Changing a nanobody against a bacterial transporter

The target is a transporter from Pseudomonadota, possibly just one domain of it: MSTPETPPPAPPASKPTQPRNPLHGVTLEAMVVGLADYFGWDELGQQIPIRCFQIDPSVGSSLKFLRKTPWAREKVESLYLFMLRDQRRNAQD

The starting nanobody, numbered sequentially along its chain: QVQLVESGGGLVQAGGSLRLSCAASGRTIRDFRMGWFRQAPGKEREIVGAINGSVGLTYYADSVRGRVTISRDYAQNTVYLQMNSLKPEDTAVYYCAAVDIDRLRNRPLPSGYDYWGQGTQVTVSS

All structures and outcomes here are computed predictions, untested by experiment.

Q: In the binder's CDR3, D102 hydrogen-bonds to target W41 and V59 and rests against S58. Binder L104 lies against target A36 and D37 and pairs backbones with W41. Would D102R/L104F be worth keeping?

A: No, predicted binding declines sharply. No reliable bound structure emerges. Reversed charge or added bulk could each disturb this loop.

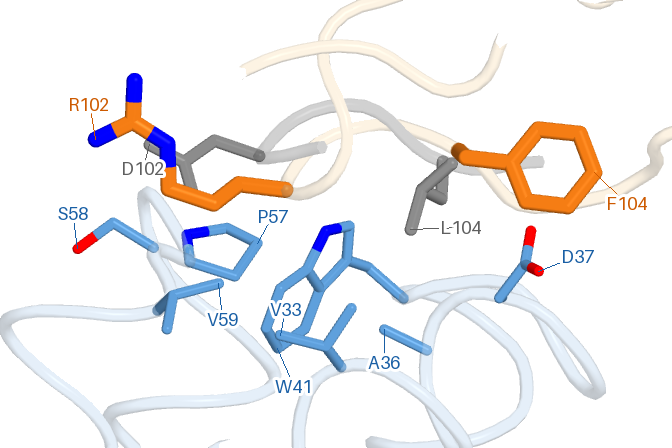
D102R/L104F near target W41 and V59, overlaid on the earlier pose, with old side chains gray, new ones orange and target residues blue. Only one of the repeated predictions is pictured each time, with dashes for its possible hydrogen bonds; the text counts only contacts that most of the models share.

Q: Near L104 in CDR3, binder R107 forms a salt bridge with target D37. Weaker or stronger: the binder with L104F/R107K?

A: Much weaker, by prediction, with no dependable placement. Lysine keeps the charge, so suspicion leans toward the phenylalanine shared with the previous step.

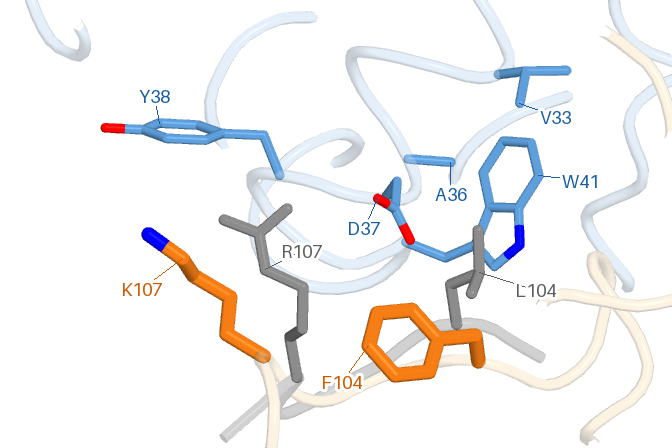
L104F/R107K near target A36, D37 and W41.

Q: Does L104G/R107Y, changing the same two binder contacts with target D37, improve binding?

A: No, predicted binding is far worse, and the pose is uncertain. Losing leucine's nonpolar surface, arginine's charge or both could be responsible.

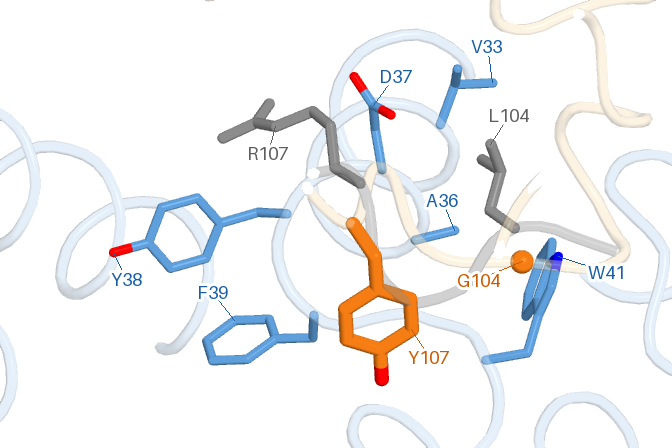
L104G/R107Y near target A36, D37 and Y38, overlaid on the earlier pose.

Q: Binder S54, in CDR2, grazes target V33, while D102 bonds to target W41 and V59. Is S54N/D102G a gain, a loss or neutral?

A: A large predicted loss, leaving no trustworthy pose. Glycine removes a well-connected side chain and may loosen CDR3, though the asparagine could contribute.

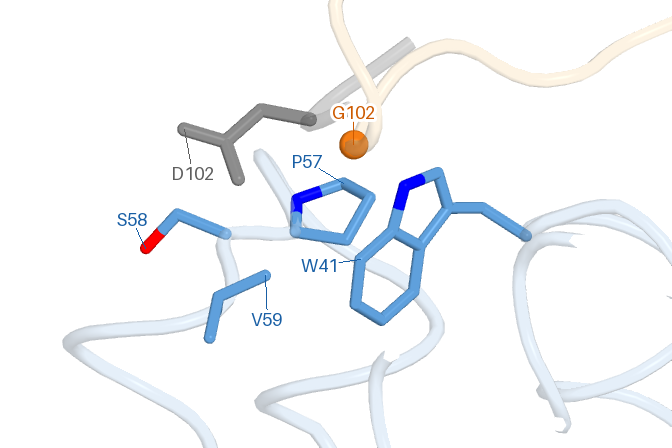
D102G near target W41, S58 and V59, overlaid on the earlier pose.

Q: Binder S54 only brushes target V33, and N106 in CDR3 has no lasting contact. What is the binding outcome of S54F/N106G?

A: A large predicted improvement, making this the best design so far. F54 lies against target E29 and V33, while G106 makes no stable contact. The ring plausibly covers helix surface that serine left exposed, though glycine may also reshape CDR3. The gain comes despite binder I101 leaving target V59 and R107 losing its salt bridge.

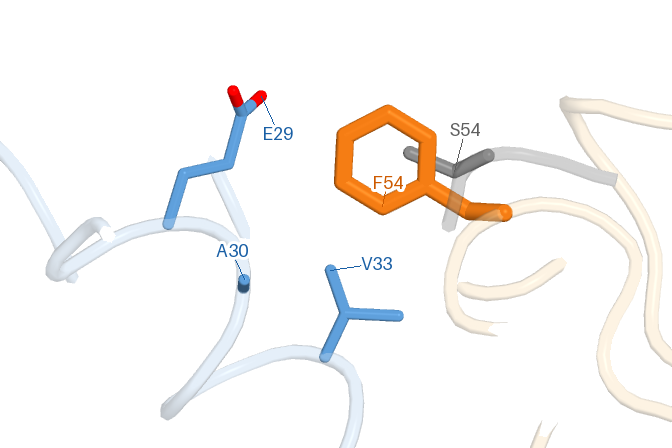
S54F beside target E29, A30 and V33.

Q: Binder F54 now covers target E29 and V33, and R103 in CDR3 skims target W41. Would F54Y/R103K be worth adopting?

A: No, predicted binding declines. Y54 keeps the ring's contacts and adds a hydrogen bond to E29, while K103 still skims W41. The new bond may not repay the cost of pulling polar groups from water, or arginine may have supported the loop.

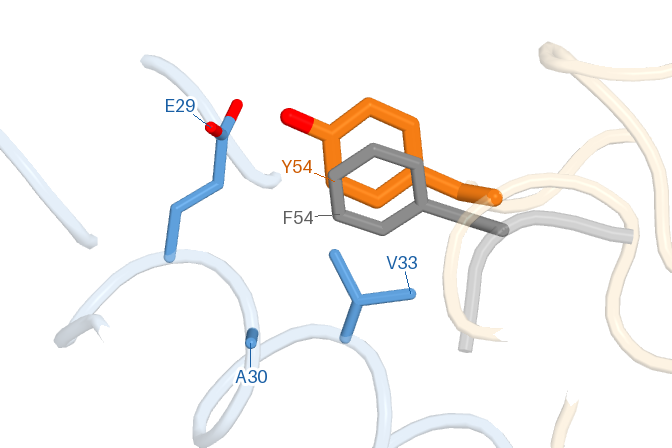
F54Y beside target E29 and V33.

Q: Binder L104 sits against target A36, D37 and W41, and R107 now leans on target Y38. Weaker or stronger with L104F/R107V?

A: Much weaker, as modelled. F104 only grazes D37 and W41, and V107 has no stable contact. Some packing appears elsewhere, but binder positions 101, 102 and 104 all lose their backbone bonds to W41. The ring may be too bulky to let CDR3 settle.

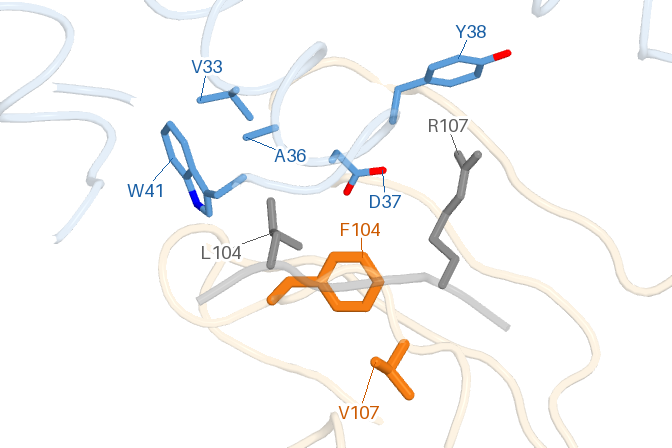
L104F/R107V near target D37, Y38 and W41.

Q: Binder N52, in CDR2, nestles against target D37 and hydrogen-bonds to it, while R107 touches target Y38. Does N52R/R107W improve binding?

A: No, predicted binding falls steeply, with no convincing pose. Both replacements are larger, so crowding may outweigh any attraction between arginine and D37.

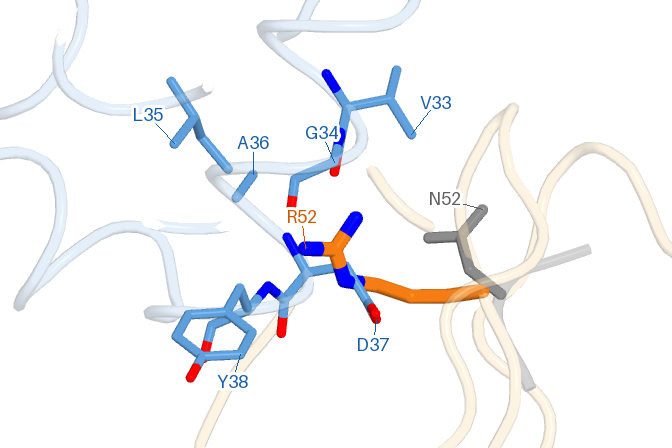
N52R near target G34 and D37, overlaid on the earlier pose.

Q: Binder F32, in CDR1, has no stable contact, and L57 in CDR2 rests on target D37 and Q87. Is F32Y/L57R a gain, a loss or neutral?

A: A predicted gain, and both changes carry forward. Y32 stays out of contact and R57 touches Q87. Binder I101 trades target V33 for V59, and R107 leaves target Y38. Positive charge near D37 might help, but the contacts offer no clear explanation.

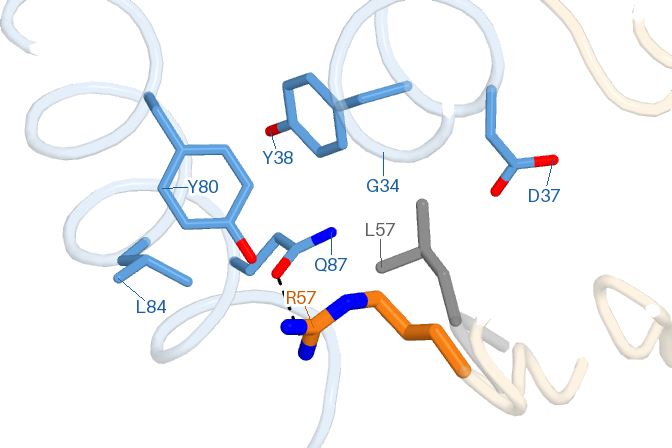
L57R near target D37, Y38 and Q87.

Q: Binder R33, in CDR1, forms a salt bridge with target D37, and D102 bonds to target W41 and V59. What is the outcome of R33L/D102E?

A: A large predicted reduction, without a reliable pose. Leucine cannot pair with a charge, and glutamate may be too long to reproduce aspartate's bond to the V59 backbone.

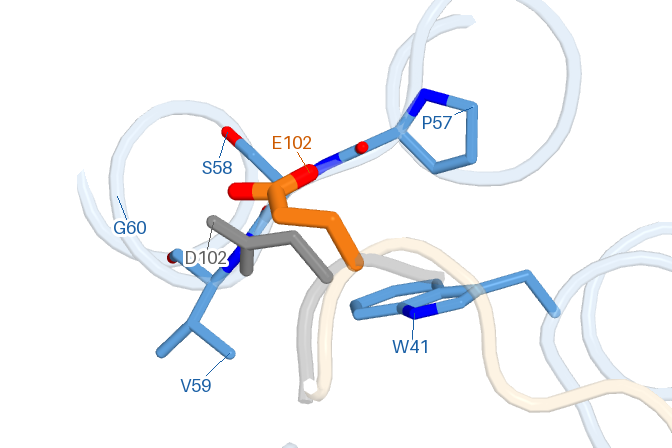
D102E near target S58 and V59, overlaid on the earlier pose.

Q: Binder R33 pairs with target D37, and R57 lies against target Q87. Would R33K/R57T be worth keeping?

A: Not especially; predicted binding barely changes, and the best design so far stands. K33 rests against D37 and preserves the salt bridge, while T57 grazes D37. Positive charge at 33 seems to matter more than which residue supplies it.

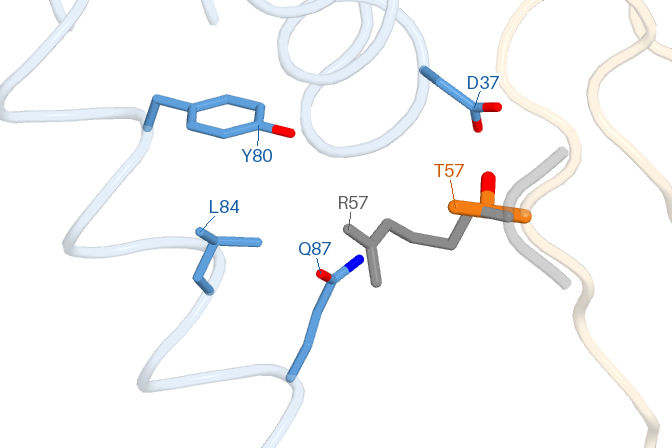
R57T near target D37 and Q87.

Q: Binder R33 and N52 both engage target D37, by salt bridge and hydrogen bond respectively. Weaker or stronger with R33T/N52H?

A: Far weaker, by prediction, and the binder finds no dependable position. Threonine removes the charge and histidine adds bulk, so D37 may lose both partners.

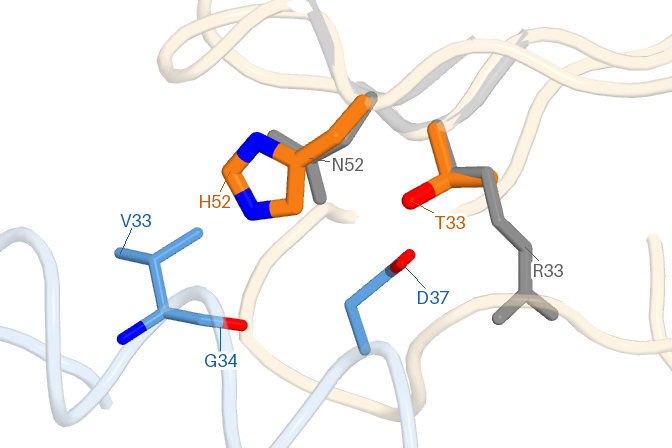
R33T/N52H near target D37, overlaid on the earlier pose.

Q: Binder N52 bonds to target D37, and L104 lies against target A36, D37 and W41. Does N52F/L104N improve binding?

A: No, predicted binding drops heavily, and the pose is unresolved. Exchanging polar and nonpolar character probably suits neither site, since phenylalanine cannot supply the hydrogen bond and asparagine offers little greasy surface.

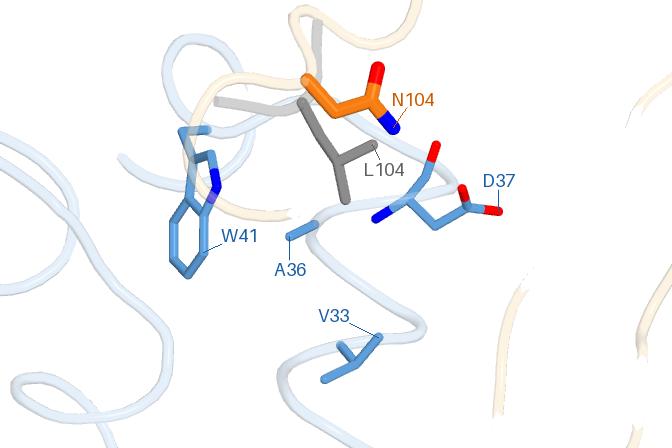
L104N near target A36 and W41, overlaid on the earlier pose.

Q: Binder F54 covers target E29 and V33, while D102 contacts target W41, S58 and V59. Is F54Y/D102S a gain, a loss or neutral?

A: A large predicted loss. Y54 again bonds to E29. S102 keeps the backbone bond to W41 but loses S58 and V59, and binder I101 also leaves V59. The drop exceeds that of the earlier F54Y step, suggesting that aspartate's side chain matters.

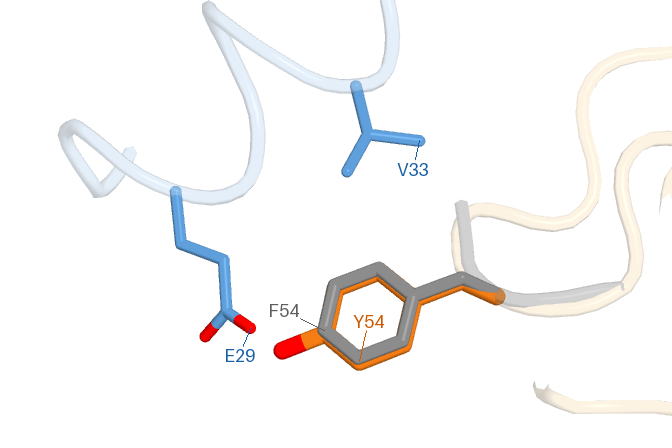
F54Y beside target E29 and V33, with the old binder overlaid on the new pose.

Q: Neither binder T58 in CDR2 nor G106 in CDR3 has a lasting target contact. What is the outcome of T58I/G106R?

A: A predicted improvement, giving a new best design so far. I58 remains out of contact, but R106 lies against target F39 and E43, and binder R57 gains a hydrogen bond to the backbone of target D37. The long arginine plausibly extends the interface toward an acidic patch, though isoleucine may help indirectly.

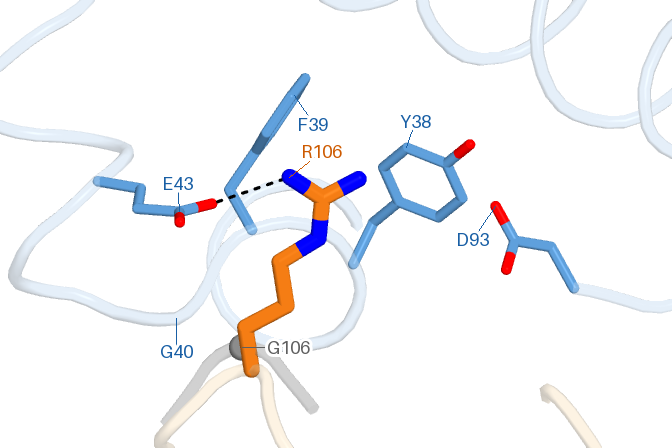
G106R beside target F39 and E43.

Q: Binder N52 bonds to target D37, and L104 touches target A36, D37 and W41. Would N52S/L104V be worth adopting?

A: No, predicted binding declines sharply. S52 retains its D37 contacts, and V104 keeps A36 and W41 but loses D37. Binder I101 leaves target V59, while binder R30 and R105 gain salt bridges to target E29 and D42. Valine may fill the site less well, but these modest shifts hardly explain so large a drop.

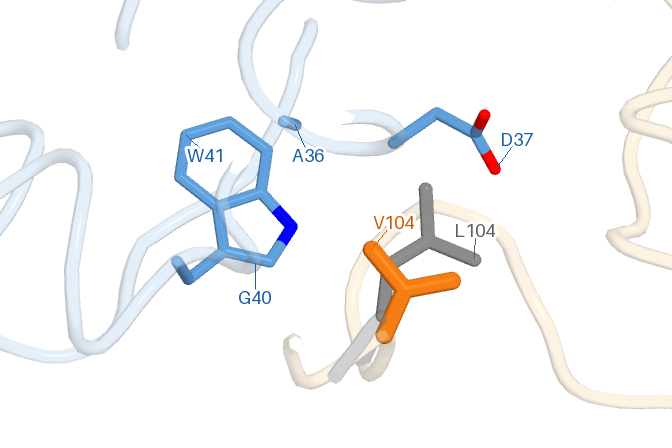
L104V near target A36, D37 and W41.

Q: Binder R57 now has a salt bridge and hydrogen bond to target D37 and touches Y38, while D102 bonds to target W41 and V59. Weaker or stronger with R57V/D102W?

A: Much weaker, by prediction, with no credible pose. Valine gives up the polar bonds, and tryptophan probably cannot fit where aspartate meets the target's backbone.

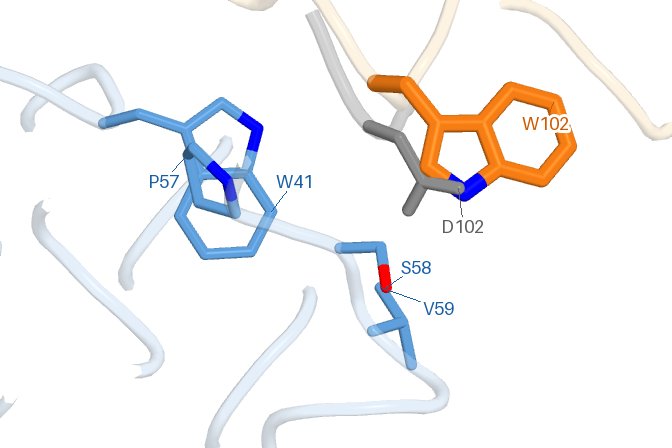
D102W near target W41, S58 and V59, overlaid on the earlier pose.

The best design overall carries F32Y/S54F/L57R/T58I/N106R. It has a confidently modelled interface and is predicted to bind far better than the start.

Its sequence is: QVQLVESGGGLVQAGGSLRLSCAASGRTIRDYRMGWFRQAPGKEREIVGAINGFVGRIYYADSVRGRVTISRDYAQNTVYLQMNSLKPEDTAVYYCAAVDIDRLRRRPLPSGYDYWGQGTQVTVSS

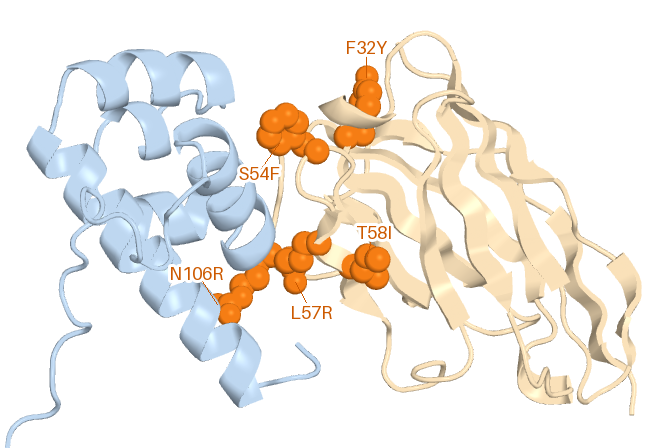
The final complex, with the target pale blue, the binder pale orange and side chains that differ from the start as orange spheres.

The predictions favor surrounding target D37 with polar partners: a positive residue at binder 33, asparagine at 52 and, less strictly, arginine at 57. Along the same target helix, they favor nonpolar cover, with binder F54 over E29 and V33, and binder V55 against A30, V33 and G34.

In CDR3, they favor backbone bonds from binder I101, D102 and L104 to target W41. Aspartate at 102 also reaches the backbone of target V59, leucine at 104 fits against target A36 and D37, and arginine at 106 extends to target F39 and E43.

They disfavor replacing binder N52, D102 or L104, removing the charge at 33, and putting tyrosine at 54. Every step changed two residues, so these preferences for single positions remain inferences.